The target was a peroxiredoxin-like family protein from Bacillales.

Target sequence: MNDFQLPDATGKMISIMDKLKDGPVILTFYRGGWCPYCNLELNAYQREFKEIQETGATLMAISPETPDASLSTKEKNELEFIVLSDEKNNVAKQFNLVFSMPDYLIEVYQQSGLDVAGHNGNEDWELPKPATFVIDTSGKIVFAEVNSDYTKRTEPSKVIEIASKY

Starting minibinder sequence: SLKRKILEERVKLAKRVIDEVARKYGLDYTISEDTIRRKFRRIEAEDPENTTFNQIVYIEKLIEYLEYRAANQ

The predicted pose of the binder on its target:
């Protein structure tokens, strides 16, 4: 896989290849802190965070939210792992995860008061499919689960089992 | 009340969107405002804190169902 750098919630640039020197990386893509399913999954990862650290893996959660919105998500859920801001979905596009929301759904979100554009800092209305990857220290993807149904997510215990092998 | 007005506006929005998608795919599918309203009220009762998001999910799942029907007609 290709290297990338993204800002974390404080604006500090994080390189995936630098983290891979320390062990495998668990990379999980989420839609945003406005999504209750995303918050449930992030909290599930937080509950297992100590066990994840014991595998030697670095956990990184990625969304198209701005750094400020990502910080809000991190604080709201009391997350201790790395939270990255992938504005404009540049990294998510490399993983082939991005879809464009059709106009009728954009209208539903806007008229219902869910300000996705505000969270992302743009009017693109592009979102990543939720997905989790485990990447070994050589940069090889050794596990991938992509969920077209955003109400379904990868179980942290499955990811921990995979990461413990690498 | 404002809460009732918001509910009715969202019910009408949902029906309009579902009708548009069904028409787009040439499907003989209809759903009444009353059916949508009953489901929206049930959604609110089950999880009041996430009412808006869960009502949007219901709309998205109906659209997904229509797309499935269209692919299999």
């Amino acid at each position: 896989m290709n290297d990338f750098q993204l800002p974390d919630a404080t604006g500090k640039m994080i390189s995936i290849m630098d983290k891979l020197k320390d062990g495998p990386v668990i990379l999980t893509f989420y839609r945003g802190g406005w999504c209750p399913y995303c918050n449930l999954e992030l909290n599930a990862y937080q509950r297992e965070f100590k066990e994840i650290q014991e595998t030697g893996a670095t956990l990184m959660a990625i969304s198209p939210e701005t750094p400020d919105a990502s910080l809000s998500t991190k604080e709201k859920n009391e997350l201790e792992f790395i939270v990255l801001s992938d504005e404009k979905n540049n990294v998510a596009k490399q993983f082939n995860l991005v879809f464009s929301m059709p106009d009728y759904l954009i209208e539903v979100y806007q008229q219902s008061g869910l300000d996705v554009a505000g969270h992302n800092g743009n009017e693109d209305w592009e979102l990543p499919k939720p997905a989790t990857f485990v990447i070994d220290t050589s940069g090889k993807i050794v596990f991938a689960e992509v969920n077209s149904d955003y109400t379904k997510r990868t179980e942290p215990s499955k990811v921990i089992e995979i990461a413990s092998k690498y | 009340s404002l809460k009732r007005k918001i509910l009715e506006e969202r019910v009408k929005l949902a029906k309009r969107v579902i009708d548009e998608v069904a028409r787009k795919y040439g499907l003989d599918y209809t759903i009444s405002e009353d059916t949508i309203r009953r489901k929206f009220r049930r959604i609110e009762a089950e999880d009041p804190e996430n009412t808006t998001f869960n009502q949007i999910v219901y709309i998205e799942k109906l659209i997904e169902y229509l797309e499935y029907r269209a692919a299999n007609q």

All structures and outcomes described here were predicted by computation, and none was measured in an experiment.

## Variant 1: L7→I

L7, in helix 1 of the binder, had no persistent contact with the target. Its mutation to isoleucine left predicted binding essentially unchanged. I7 made no lasting contact either, and the starting design remained the reference, the best design so far against which each new variant was compared.

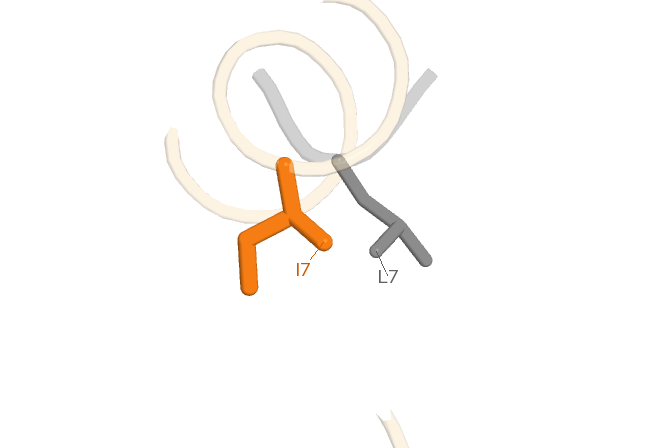
The binder mutation L7→I, with the old side chain in gray and the new one in orange; target residues, blue in close-ups, are too distant to appear here. Throughout, dashed lines are the polar contacts of just the one model drawn; the text counts only contacts that most of the models share.

## Variant 2: I56→Y

Tyrosine replaced I56, a helix 3 residue that nestled among V108, Y109, S112 and L114 of the target. The modelled interface deteriorated severely. The binder could no longer be placed with confidence, which suggested that the aromatic ring was too large for the space isoleucine had filled.

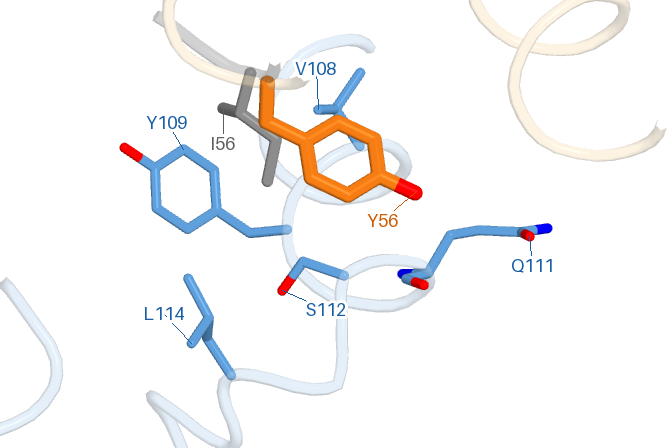
I56→Y beside target residues V108, Y109, Q111, S112 and L114.

## Variant 3: R10→M

In helix 1, R10 formed a hydrogen bond to the target's S112. With methionine in its place, predicted binding was reduced. M10 still lay against S112 but made no hydrogen bond, so nonpolar contact appeared to be an inadequate substitute for the polar one.

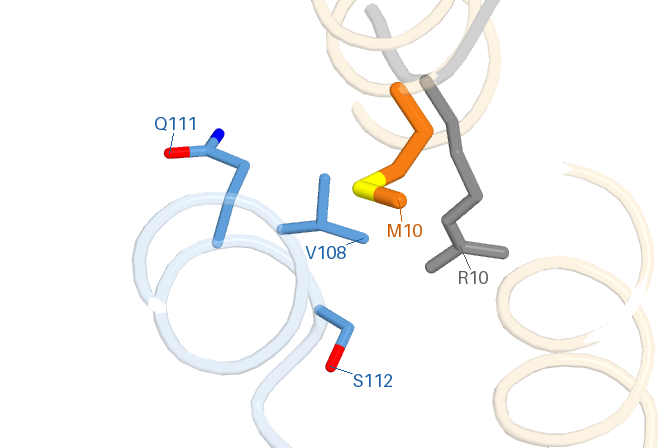
R10→M with V108, Q111 and S112 of the target.

## Variant 4: I56→L

This mutation exchanged I56 for its isomer leucine, altering only the shape of the side chain that met target residues V108, Y109, S112 and L114. The modelled interface deteriorated. L56 kept V108 and Y109 but lost touch with S112 and L114. Isoleucine branches closer to the backbone, and that geometry probably filled the site more completely.

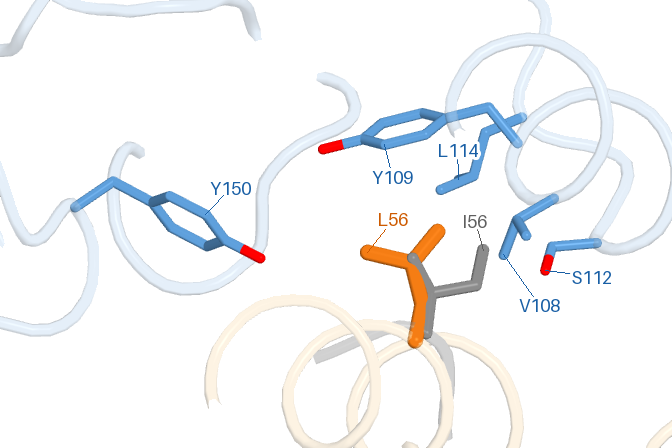
I56→L among target residues V108, Y109, S112, L114 and Y150.

## Variant 5: E60→L

E60, in helix 3, rested against the target's L105, Y109 and Y150 and was hydrogen-bonded to the tyrosines. Substituting leucine reduced predicted binding. L60 touched the same residues without the hydrogen bonds. Elsewhere, binder R10 gained a hydrogen bond to the backbone of target S112, and binder F53 lost contact with target Y150. The likeliest cost was the missing carboxylate, a good partner for tyrosine hydroxyl groups.

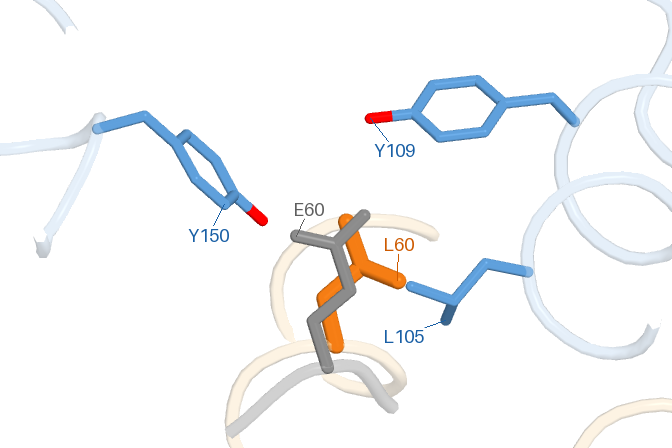
E60→L with the target's L105, Y109 and Y150.

## Variant 6: V57→Y

V57 of helix 3, which leaned on target Y150, was mutated to tyrosine. Predicted binding stayed about the same, and the mutation was not kept. Y57 contacted the target's Y150 and T151 and formed hydrogen bonds to D149 and T151. These additions brought no clear benefit, perhaps because they replaced equally good interactions with water.

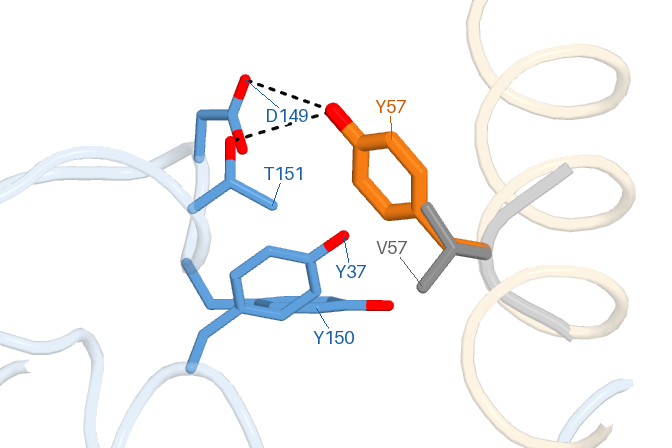
V57→Y near target residues Y37, D149, Y150 and T151.

## Variant 7: I56→T

Threonine, branched like isoleucine but smaller and polar, was introduced where I56 met the target's V108, Y109, S112 and L114. The result was a reduction in predicted binding. T56 still touched V108, Y109 and L114 and now formed a hydrogen bond to S112. That bond apparently did not make up for the loss of hydrophobic bulk.

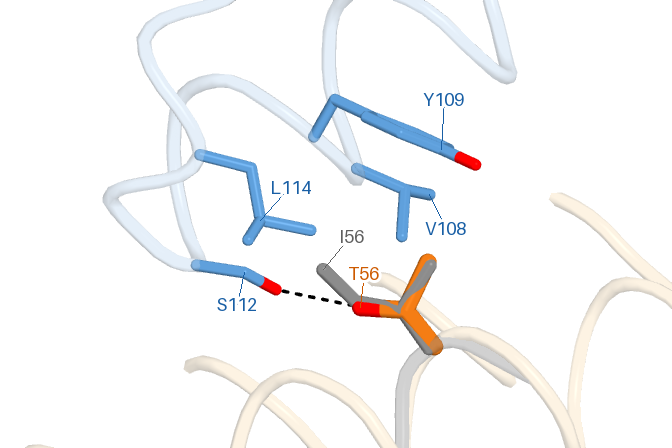
I56→T with target residues V108, Y109, S112 and L114.

## Variant 8: I56→F

Phenylalanine took the place of I56 against target residues V108, Y109, S112 and L114. Predicted binding was sharply reduced, and no reliable bound arrangement emerged. Since phenylalanine lacks the hydroxyl of tyrosine yet fared similarly, the bulk of the ring was the probable obstacle in both variants.

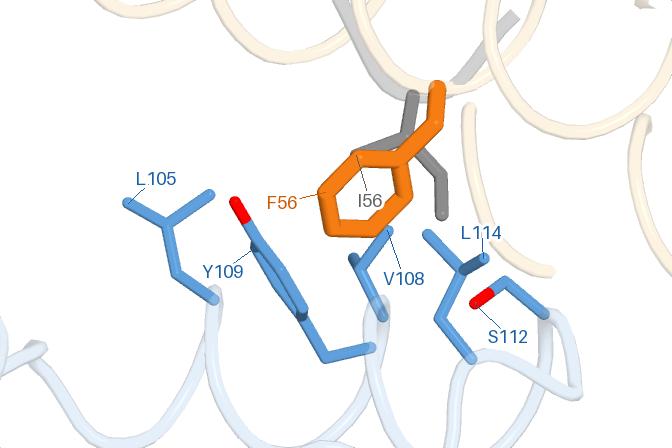
I56→F alongside L105, V108, Y109, S112 and L114 of the target.

## Variant 9: R69→I

R69 lay toward the end of helix 3, without any stable contact with the target. When it became isoleucine, the modelled interface improved, and this variant became the reference. I69 did not engage the target either. Binder R10 gained a hydrogen bond to the backbone of target S112, while binder F53 lost contact with target Y150. The same shifts had accompanied E60→L, so the contacts did not by themselves explain the gain.

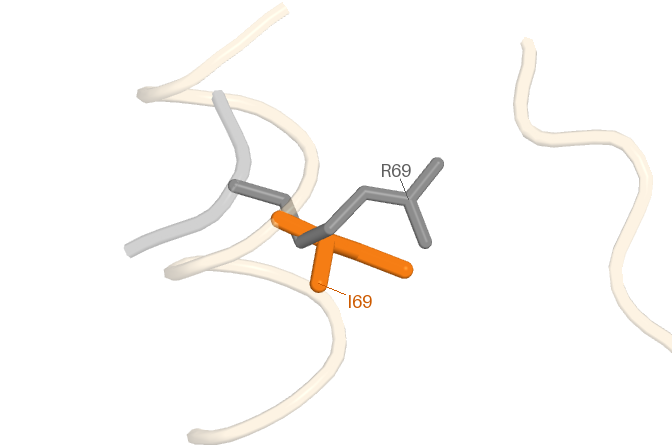
R69→I, with no target residue near enough to be drawn.

## Variant 10: K5→Y

On the reference carrying I69, tyrosine replaced K5, a helix 1 residue with no lasting target contact. The modelled interface deteriorated greatly. Y5 likewise made no steady contact, and the only change noted elsewhere was that binder E20 no longer sat close to the like charge of target E107. That should if anything have helped, leaving the result unexplained.

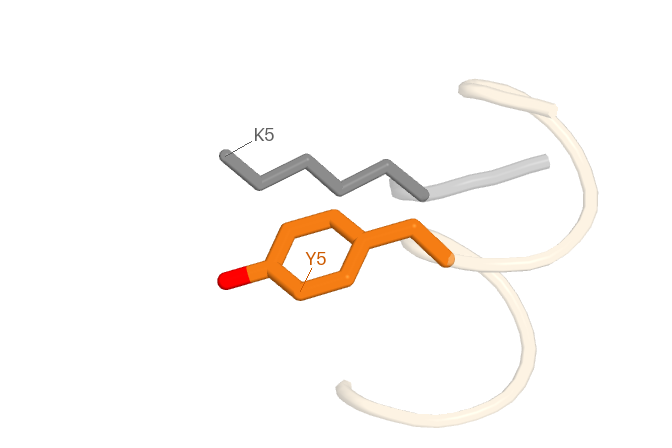
K5→Y, too far from the target for any of its residues to be shown.

## Variant 11: I63→D

In the reference, I63 of helix 3 lay against the target's Y104. Aspartate at this position reduced predicted binding. D63 kept that contact and added a hydrogen bond to Y104, and binder F53 and E60 regained packing with target Y150 and Y109, respectively. In helix 1, R10 lost its bond to the backbone of target S112, V17 lost target V108, and E20 was no longer near target E107. A short, charged side chain probably covered the ring of Y104 less well than isoleucine.

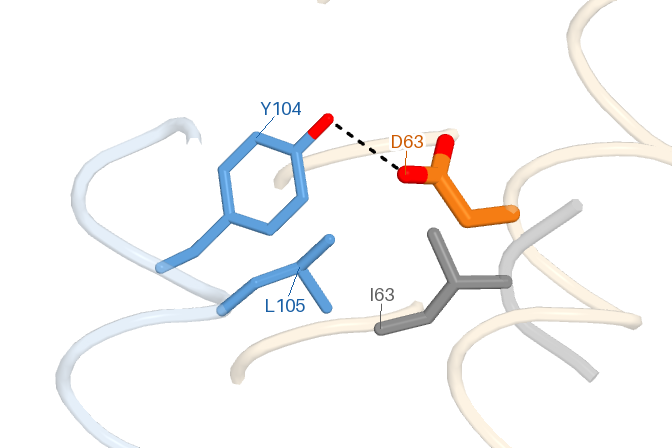
I63→D with target residues Y104 and L105.

## Variant 12: I56→T with I69 present

I56, still in contact with the target's V108, Y109, S112 and L114, was again mutated to threonine. In this background, predicted binding was greatly reduced. T56 once more formed a hydrogen bond to S112 and touched the other residues. Among several surrounding changes, binder E9 gained a backbone hydrogen bond with target Q111, and binder R10 lost its bond to the S112 backbone. The repeated loss supported the inference that this site preferred a nonpolar occupant.

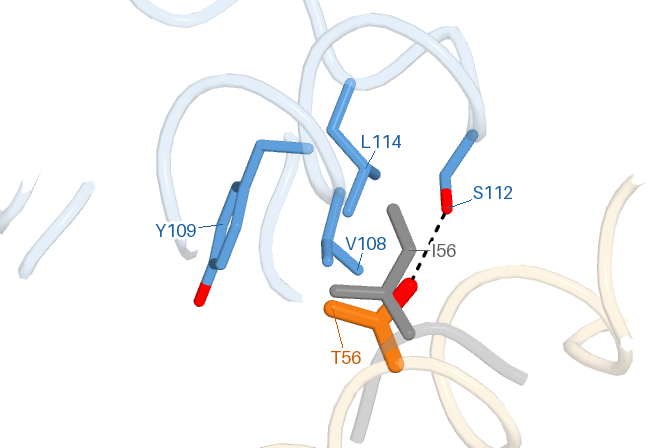
I56→T amid the target's V108, Y109, S112 and L114.

## Variant 13: I63→V

Valine shortened the binder's I63, which rested on target Y104, by a single carbon. The modelled interface deteriorated. V63 still reached Y104, and binder F53 regained target Y150, but binder R10 lost its bond to the backbone of target S112 and binder V17 parted from target V108. Aspartate had brought the same losses, suggesting that the full isoleucine side chain helped to seat helix 1.

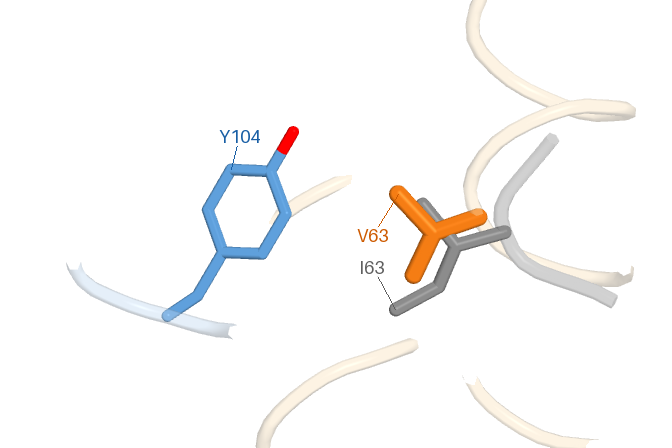
I63→V next to Y104 of the target.

## Variant 14: E60→L with I69 present

Leucine was tested again at E60, which in this reference touched target L105 and Y150 and was hydrogen-bonded to Y150. A large reduction in predicted binding followed. L60 contacted the target's L105, Y109 and Y150 but could not supply the hydrogen bond. Broader nonpolar contact seemed unable to compensate for that polar anchor.

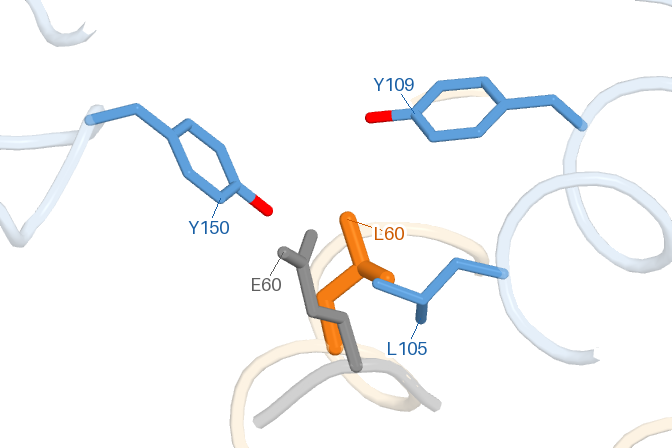
E60→L beside target residues L105, Y109 and Y150.

## Variant 15: V17→D

V17 of helix 1 sat against the target's Y104 and V108 and was changed to aspartate. The modelled interface deteriorated drastically, and the binder's position on the target became uncertain. Burying a carboxylate against this hydrophobic surface was probably costly, and the nearby negative charge of target E107 may have added repulsion.

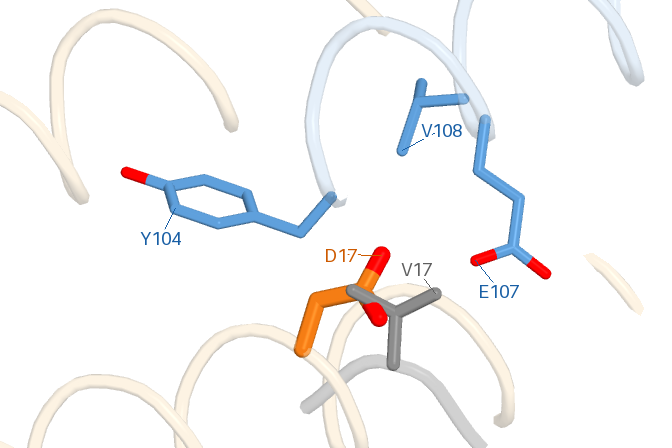
V17→D with target residues Y104, E107 and V108.

## Variant 16: E60→Y

Tyrosine was substituted for E60, the binder residue that contacted target L105 and formed a hydrogen bond to target Y150. Predicted binding was strongly reduced, with no dependable placement from which to read new contacts. Although tyrosine can form hydrogen bonds, its rigid ring presumably could not fit where the slimmer, flexible glutamate had.

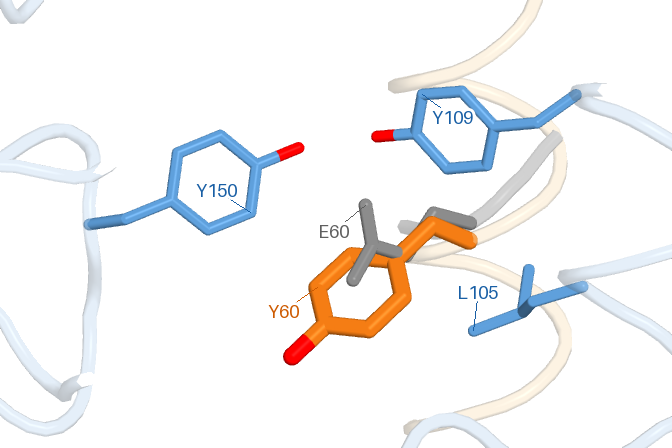
E60→Y shown with L105, Y109 and Y150 of the target.

## Variant 17: E20→R

E20, in helix 1, held its negative charge close to that of the target's E107. Reversing the charge with arginine improved predicted binding, and R20 joined I69 in the reference. R20 formed a salt bridge with E107. Binder R16 also gained a hydrogen bond to target Q111, while binder E67 lost one to target Y104. Turning a repulsion into an attraction was the most plausible source of the gain.

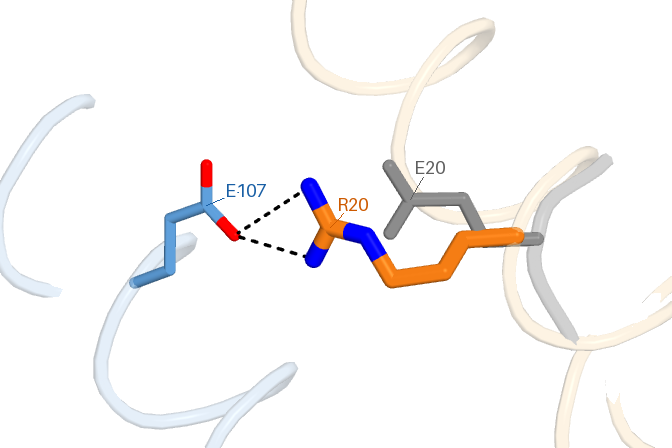
E20→R with the target's E107.

## Variant 18: I56→R

Arginine was placed at I56 of the new reference, where the side chain still met target V108, Y109, S112 and L114. The modelled interface deteriorated severely, and no confident complex was obtained. A long, charged residue probably suited neither the size nor the largely nonpolar character of this site.

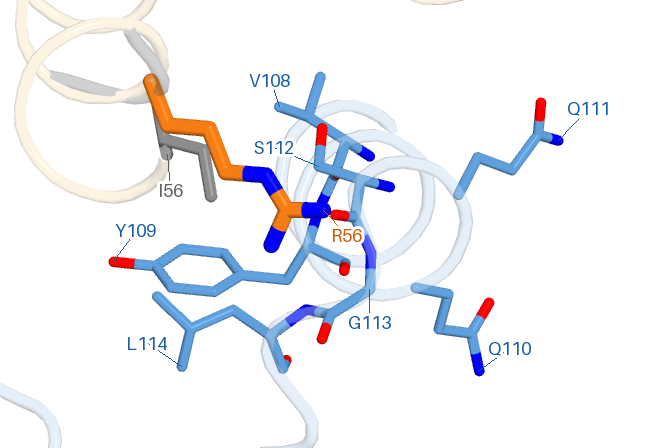
I56→R laid onto the earlier design's pose, with target residues V108 through L114.

## Variant 19: K5→Y with R20 and I69 present

The binder's K5, still without a steady target contact, was again mutated to tyrosine. This time predicted binding was improved, and the variant became the reference. Y5 made no persistent contact, and binder V21 lost its contact with target Y104, neither of which accounted for the gain. The same mutation had been strongly unfavorable before E20→R, so its effect appeared to depend on the surrounding sequence.

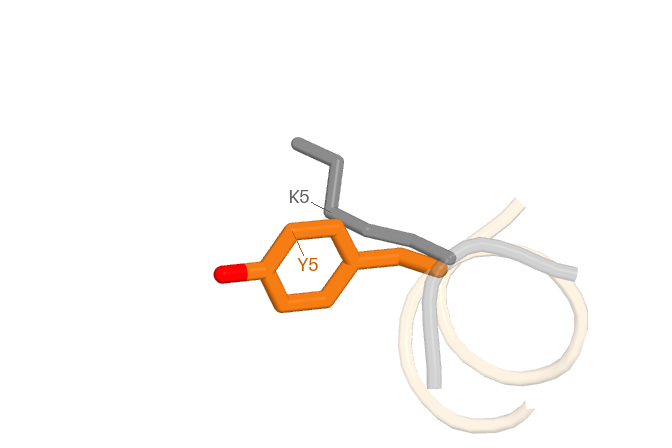
K5→Y, with no target residue within drawing distance.

## The final design

The best design was variant 19, which carried K5→Y + E20→R + R69→I. Its modelled interface was a confident one, and its predicted binding was greatly improved over that of the starting design.

Final sequence: SLKRYILEERVKLAKRVIDRVARKYGLDYTISEDTIRRKFRRIEAEDPENTTFNQIVYIEKLIEYLEYIAANQ

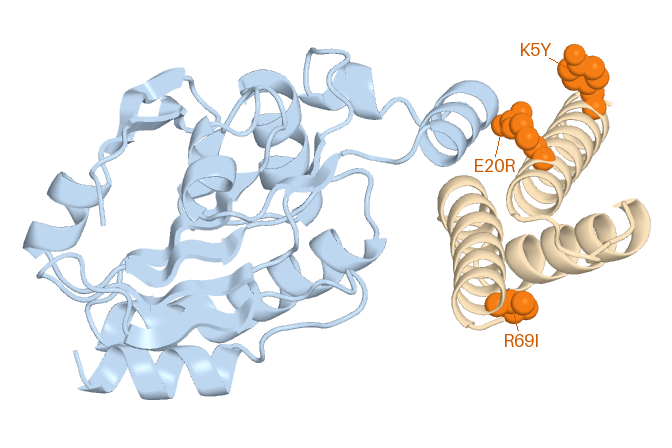
The whole final complex, with the target in pale blue, the binder in pale orange and the side chains changed by K5→Y + E20→R + R69→I as orange spheres.

## What the predictions favored

The predictions favored a close hydrophobic fit to the target segment from Y104 to L114. Binder position 56 was especially selective: isoleucine outperformed leucine and threonine, while aromatic residues and arginine were strongly disfavored. Against target Y104, the binder's I63 was preferred to valine or aspartate, and its V17 was much preferred to aspartate. Binder F53 covered target W34 through Y37 and L114, although no variant tested it.

Polar side chains were favored where they had specific partners. These included binder E60, hydrogen-bonded to target Y150, and binder R10, bonded to target S112. Near target E107, the models preferred positive to negative charge at position 20, where arginine formed a salt bridge alongside binder R16. Y5 and I69 helped without steady target contacts, and Y5 in only one background, so neither offered a general rule.

The changes to avoid, according to these predictions, were aromatic bulk at binder positions 56 and 60, acidic residues facing the target's Y104, E107 and V108, and nonpolar replacements for the binder's R10 or E60. New hydrogen bonds were not enough in themselves, and were disfavored where they came at the expense of a well-fitted hydrophobic side chain.